The site on small, acid-soluble spore protein I from Bacilli poses a mixed chemical problem. Its largely helical surface sets aliphatic and aromatic side chains beside aspartates, glutamates and an arginine, so a binder that covers the nonpolar groups also meets charged groups that are costly to take out of water. The binder examined here is a nanobody (VHH). Binding has not been measured, and all structures and effects described are computational predictions.

Target sequence: MNFQIRQAITSNVQGDSAAEFRDTVEDAIERGDEHLLPGLGVFLEKWWNTSSPDEQQQFTEKLSKAFQN

Starting nanobody: EVQLVESGGGVVQPGGSLRLSCAASGFTISSRNMYWYRQAAGIERELIASITRGGTINYVDSVKGRFTISRDNSENTMYLQMNSLRAEDTGLYYCAKLNPLLIDGDPEAIKENNIWGQGTLVTVSS

The predicted pose of the binder on its target:
Amino acid sequence: MNFQIRQAITSNVQGDSAAEFRDTVEDAIERGDEHLLPGLGVFLEKWWNTSSPDEQQQFTEKLSKAFQN
Amino acid sequence: EVQLVESGGGVVQPGGSLRLSCAASGFTISSRNMYWYRQAAGIERELIASITRGGTINYVDSVKGRFTISRDNSENTMYLQMNSLRAEDTGLYYCAKLNPLLIDGDPEAIKENNIWGQGTLVTVSS
């Protein structure tokens, strides 16, 4: 796949505030359009690569619990 | 909460001018691709003008030379200056903000991933 999803998303959100990131994520979730899912994946990747092992561990524990229902 | 509020619509004679405003709250207007659409009776909303976060402006052919899109970042507001208005310009005018997670340029995908204002009515009649 030659599509540059990581680069496009990075460019689109460069310099956004925390409030703007929250708006983007909440709108995407509420809308439910599957076209937006790859971009949320880019957000997760960026967060993961800039987070501590403790933050990563806490996230994975919450994720595991969320999918047990 | 993101909100877009259009204003400036009204009744005007052919050849007249109106300036529409789109006041944004909950986000910085220059951080997003922004659009003006219009909807005439019995027709789907149609894109008429756009401005990207990078400042690139585009118009559909039917409004080129007559309409001008702009934004004022200090007031967090986008504008549409409409000159030389015609009867076929009559309709409900919406501003819209694109979710930045959409990276496909497909016009239908863009339309489906907009947050919309409530619209402002423009009537061009003699």

Numbering is sequential along each chain and follows no antibody scheme. In the starting model, nanobody CDR3 residues Pro100 to Ile103 cover a nonpolar patch that includes target Ile9, Val13, Leu36 and Phe43. CDR1 and CDR2 face the region of target Asp16 and Glu20, while the end of CDR3 runs past target Asp27, Arg31 and Asp33. Each mutant is made from and compared with the parent, meaning the best nanobody so far, and replaces it only by improving on it.

Binding is evaluated for Asn113Gly, which is predicted to hurt it severely. In the parent, this CDR3 asparagine hydrogen-bonds to target Asp33 and rests against Arg31 and Leu36. Glycine removes the side chain and loosens the backbone, and either change could explain why the mutant has no reliable bound pose.

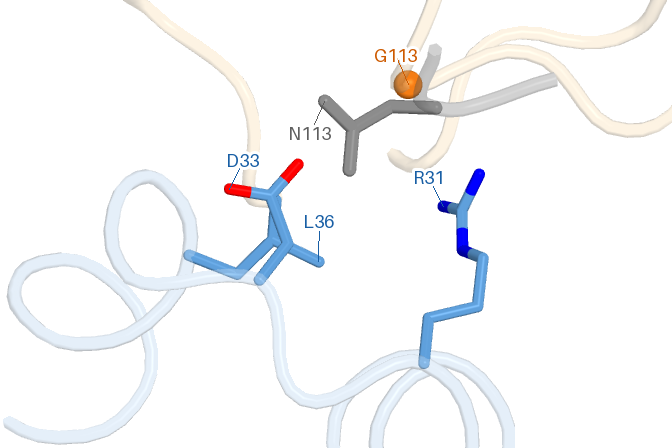
Asn113Gly, with the old side chain in gray, the new residue in orange, and target Arg31, Asp33 and Leu36 in blue. In every panel, a dashed line is a polar contact in that particular model; only those that persist from model to model count as bonds in the text.

If the parent is edited by Leu102Gly, it is expected to bind much less strongly. Leu102, in CDR3, lies against target His35 and Leu36. The mutant cannot be placed on the target with confidence, plausibly because glycine leaves that surface uncovered.

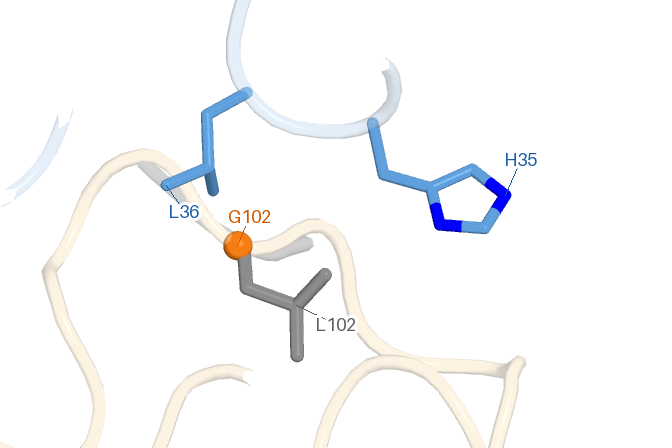
Leu102Gly beside target His35 and Leu36.

The predicted effect of Leu102Trp is that binding gets far weaker. Tryptophan offers target His35 and Leu36 more nonpolar surface than leucine does, yet no dependable complex emerges. Together with the glycine result, this suggests that size and shape matter here as well as hydrophobicity.

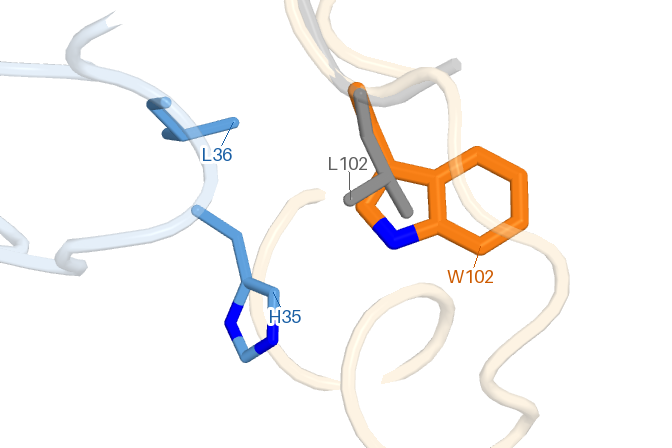
Leu102Trp beside target His35 and Leu36.

The parent is changed by Leu102Arg, and what follows for modelled binding is a large impairment. A charged guanidinium group replaces the hydrocarbon that covered target Leu36, and the binding mode becomes uncertain. Target Asp33 is nearby but apparently does not compensate, so Leu102 stays.

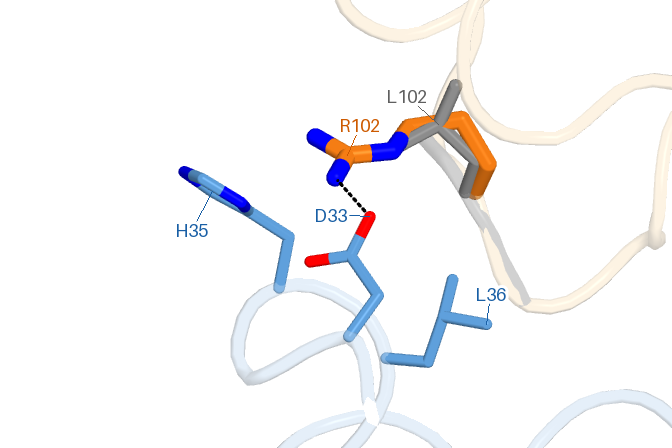
Leu102Arg with target Asp33, His35 and Leu36.

Evaluation of Asn113Ala shows that it hurts predicted binding. Alanine loses the hydrogen bond to target Asp33 and the packing against Leu36, and only grazes Asp27 and Arg31. The penalty is smaller than with glycine, perhaps because a methyl group preserves some of the loop's conformational preference.

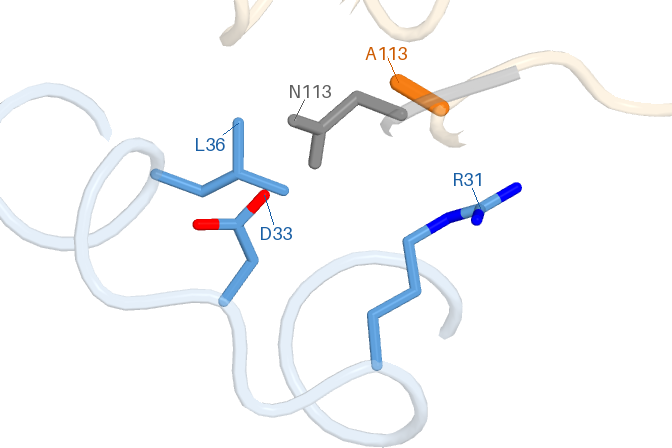
Asn113Ala with target Arg31, Asp33 and Leu36.

With Leu101Asn, the nanobody is expected to bind far less strongly. Leu101 sits at the center of the CDR3 contact, among target Ile9, Thr24, Leu36, Gly39, Leu40 and Phe43. Asparagine is of similar size, but its amide would probably shed water there without finding enough polar partners. The mutant yields no trustworthy pose.

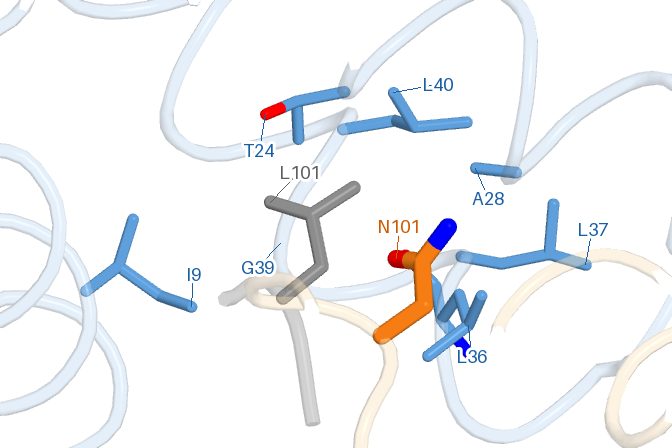
Leu101Asn laid onto the parent's pose, among target Ile9, Thr24, Leu36 and Leu40.

The computed effect of Pro100His is much weaker binding. In the parent, this CDR3 proline fits against target Val13 and Thr24 while its backbone hydrogen-bonds to Asn12. Histidine is larger, more polar and less restrictive of the backbone, so it may disturb both the fit and the loop's shape. Its own contacts cannot be assigned reliably.

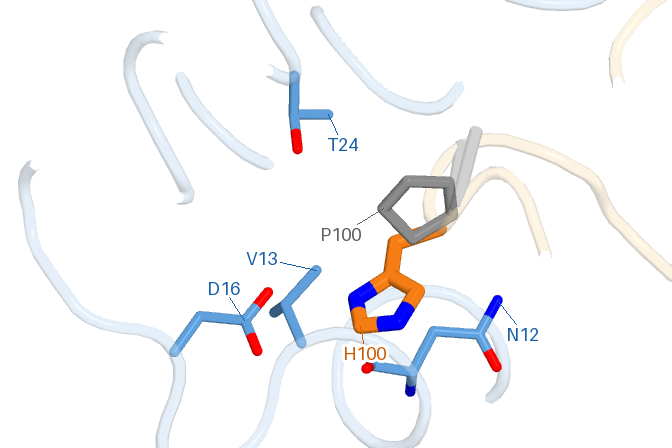
Pro100His with target Asn12, Val13, Asp16 and Thr24.

The parent is changed by Ala109Leu, and the predicted result is enhanced binding. Alanine at this CDR3 position makes no consistent contact, whereas the longer leucine reaches target His35 and packs against it. Elsewhere, the salt bridge from nanobody Lys97 to target Asp23 is lost, but the added packing appears to outweigh it. This mutant becomes the parent.

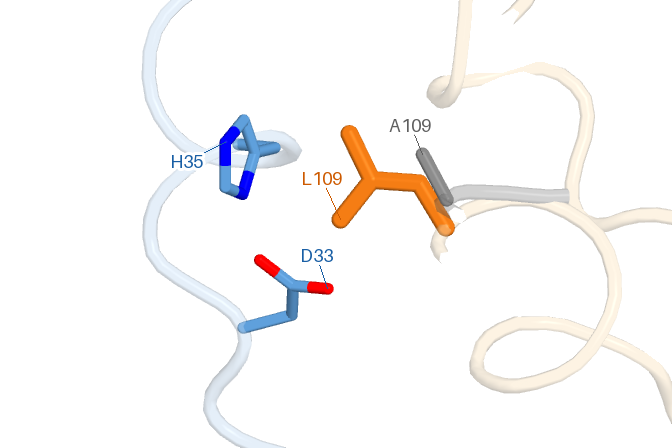
Ala109Leu near target Asp33 and His35.

Binding is evaluated for Ser31Tyr, which neither helps nor hurts appreciably in the model. In the current parent, this CDR1 serine only brushes target Asn12, Asp16 and Glu20. Tyrosine lies against target Gly15 but forms no hydrogen bond with the neighboring carboxylates, which may be why its bulk brings no net gain. The parent keeps serine.

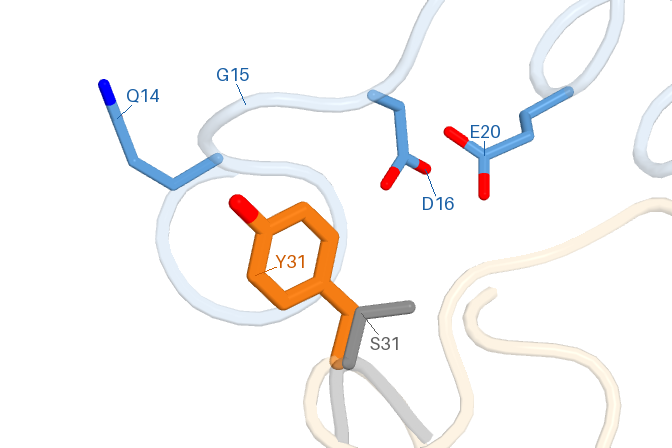
Ser31Tyr with target Gln14, Gly15, Asp16 and Glu20.

If the parent is edited by Leu101Arg, it is predicted to bind much less strongly. The mutation puts a long, charged side chain where leucine meets target Ile9, Leu40 and Phe43, and no well-defined complex results. As with asparagine, the probable cause is a polar group in a mostly nonpolar pocket.

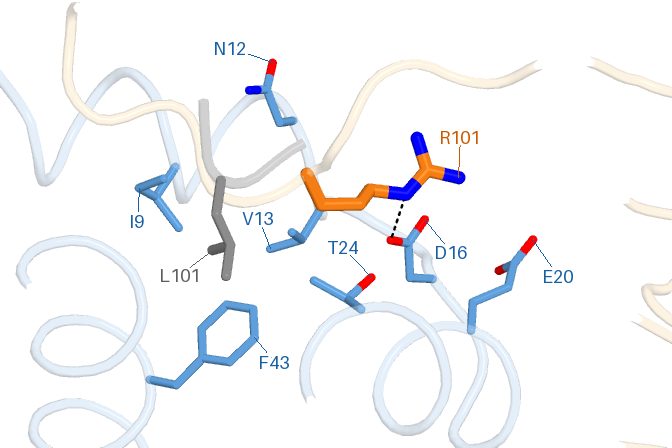
Leu101Arg with target residues including Ile9, Val13, Thr24 and Phe43.

The expected effect of Asn113Glu is that binding gets far weaker. Glutamate replaces the neutral amide that bonds to target Asp33 with a longer side chain ending in a negative charge. Repulsion is a reasonable explanation, although the mutant's pose is too uncertain to show it.

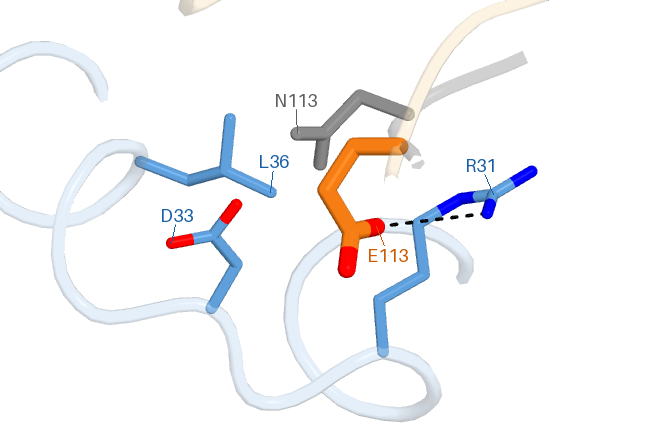
Asn113Glu with target Arg31, Asp33 and Leu36.

The mutation Arg32Glu is followed by a large impairment of computed binding. In the parent, this CDR1 arginine forms a salt bridge with target Asp16 and a hydrogen bond to the backbone of Asn12. Glutamate can reproduce neither and would face an acidic surface with a like charge, which probably accounts for the absence of a credible pose.

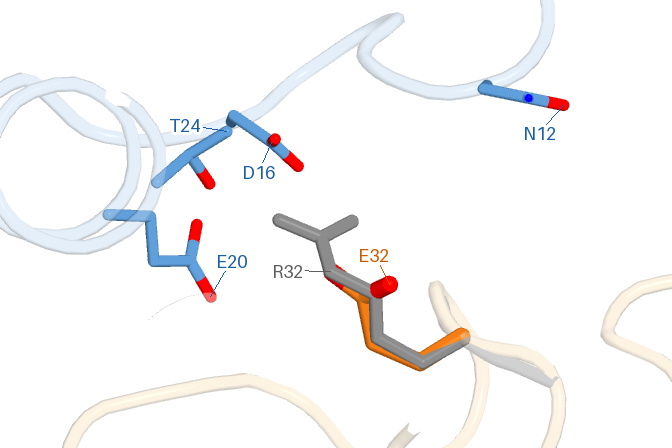
Arg32Glu laid onto the parent's pose, with target Asn12, Asp16, Glu20 and Thr24.

Binding is evaluated for Asn99Ser, which is predicted to hurt it. Asn99 ties CDR3 to the target through hydrogen bonds to Asp27 and the backbone of Thr24. The shorter serine makes only glancing contact with target Asp27 and Leu36, and nanobody Leu101 loses its packing against target Ile9. The asparagine may therefore also help to seat the nonpolar segment that follows it.

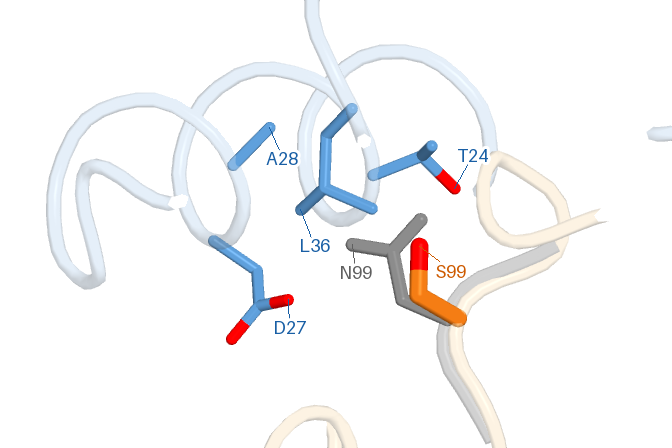
Asn99Ser with target Thr24, Asp27, Ala28 and Leu36.

Carrying Asn113Phe, the nanobody is expected to bind far less strongly. A phenyl ring could in principle lie against target Arg31 and Leu36, but it cannot replace the hydrogen bond to Asp33 and may be too large for the space. The prediction does not settle on a bound arrangement.

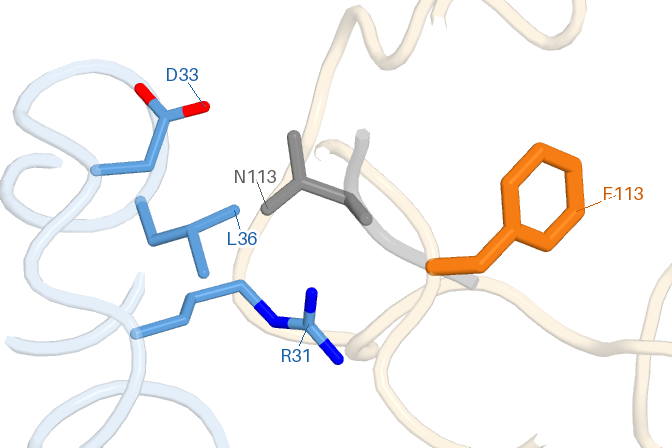
Asn113Phe laid onto the parent's pose, with target Arg31, Asp33 and Leu36.

The predicted effect of Ser31His is that binding gets stronger. Where serine makes marginal contact, histidine hydrogen-bonds to target Asp16 and Glu20 and also packs against Glu20. Neighboring nanobody Arg32 gains a hydrogen bond to target Thr24. Comparison with tyrosine suggests that the benefit comes from donors well placed for the carboxylates, since a ring alone is not enough. His31 joins Leu109 in the parent.

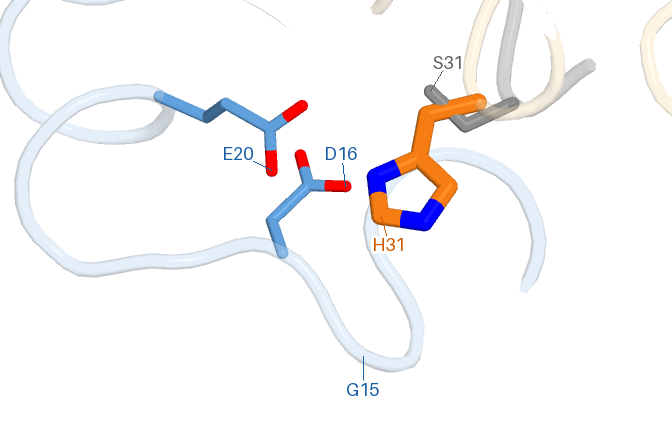
Ser31His with target Gly15, Asp16 and Glu20.

The parent is changed by Asn113Asp, and modelled binding is greatly impaired. Aspartate has nearly the shape of asparagine, but it turns the hydrogen bond with target Asp33 into a close approach of like charges. It hydrogen-bonds to and packs against target His35, and its backbone bonds to Arg31. Meanwhile, nanobody Leu109 loses its packing on target His35, and nanobody Pro100 its packing on target Asn12. Nanobody Glu112 is no longer close to target Asp33, but that relief evidently falls short. The pattern suggests that repulsion displaces the loop.

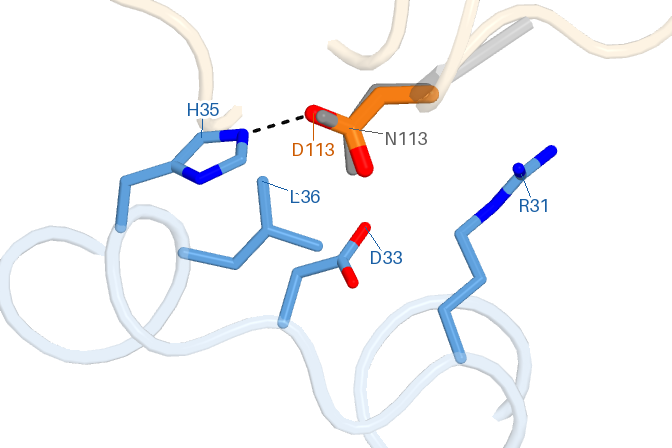
Asn113Asp with target Arg31, Asp33, His35 and Leu36.

Asn113Gly, evaluated this time in the parent carrying His31 and Leu109, again hurts predicted binding severely. Here the mutant does adopt a pose, with a backbone hydrogen bond from glycine to target Arg31. The bond to target Asp33 and the packing against Arg31 and Leu36 are gone, and the gains elsewhere do not appear to make them dispensable.

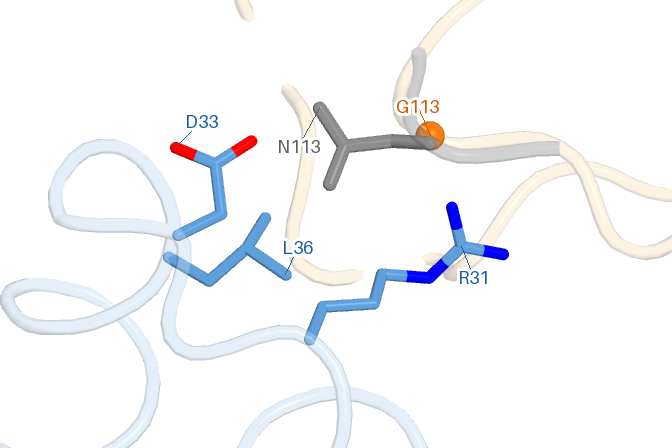
Asn113Gly with target Arg31, Asp33 and Leu36.

If the parent is edited by Asp104Ser, it is expected to bind about as strongly as before. Neither residue makes a persistent target contact from this CDR3 position. Removing a negative charge thus seems to offer little when that charge does not engage the target, and the mutation is not carried forward.

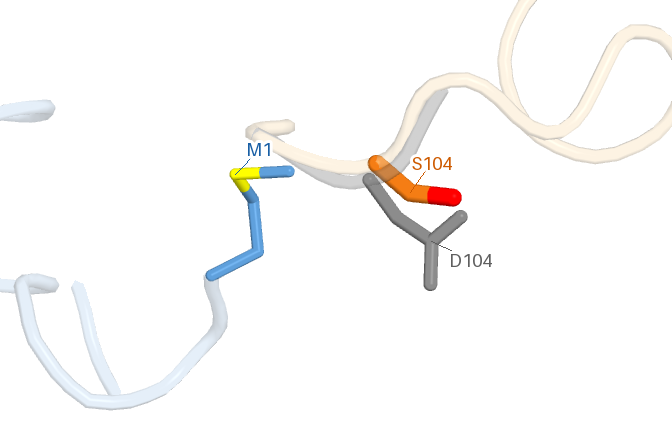
Asp104Ser with target Met1.

The computed effect of Ile115Lys is that binding gets stronger. Isoleucine at the end of CDR3 rests against target Asp27, pairing hydrocarbon with an acidic residue. Lysine exchanges that contact for a salt bridge with target Asp23, which is presumably a better match for this negatively charged helix face. The mutation is retained.

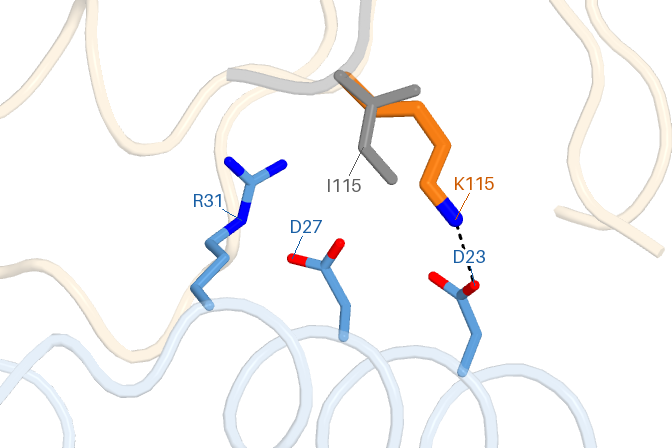
Ile115Lys with target Asp23, Asp27 and Arg31.

The best design of the series is Ser31His + Ala109Leu + Ile115Lys. It is predicted to bind far better than the starting nanobody, and its interface is modelled with confidence. The salt bridge from nanobody Lys97 to target Asp23, lost with Ala109Leu, is present in this complex alongside the one from Lys115.

Final nanobody: EVQLVESGGGVVQPGGSLRLSCAASGFTISHRNMYWYRQAAGIERELIASITRGGTINYVDSVKGRFTISRDNSENTMYLQMNSLRAEDTGLYYCAKLNPLLIDGDPELIKENNKWGQGTLVTVSS

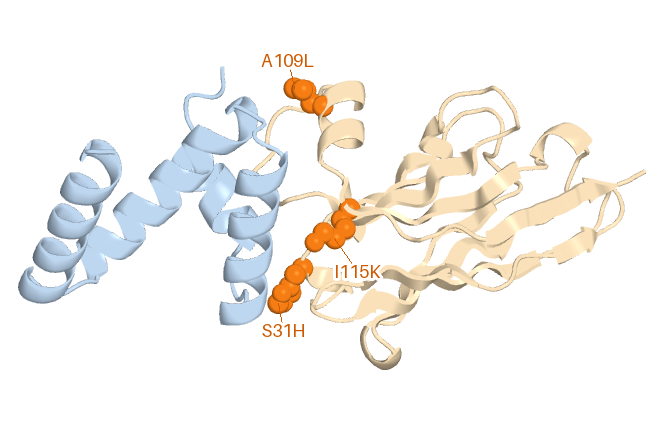
The whole final complex, with the target in pale blue, the nanobody in pale orange, and the side chains of His31, Leu109 and Lys115 as orange spheres.

Against this target, the predictions favor a closely fitted nonpolar center in CDR3. Pro100 lies on target Val13 and Thr24, Leu101 occupies the pocket around target Ile9, Leu40 and Phe43, and Leu102 covers target Leu36. Leu109 extends the packing to target His35. Around this center, the preferred side chains are hydrogen-bond donors and cations that reach particular target carboxylates: His31 for Asp16 and Glu20, Arg32 for Asp16, Asn99 for Asp27, Asn113 for Asp33, and Lys115 for Asp23. Position 113 appears to need a compact, neutral amide, since smaller, aromatic and acidic replacements all fare worse.

The models disfavor polar or charged side chains at nanobody positions 100 to 102, large changes of size at 102, and a shorter side chain at 99. They also strongly disfavor a negative charge at 32 or 113, where it would face one of the target's aspartates.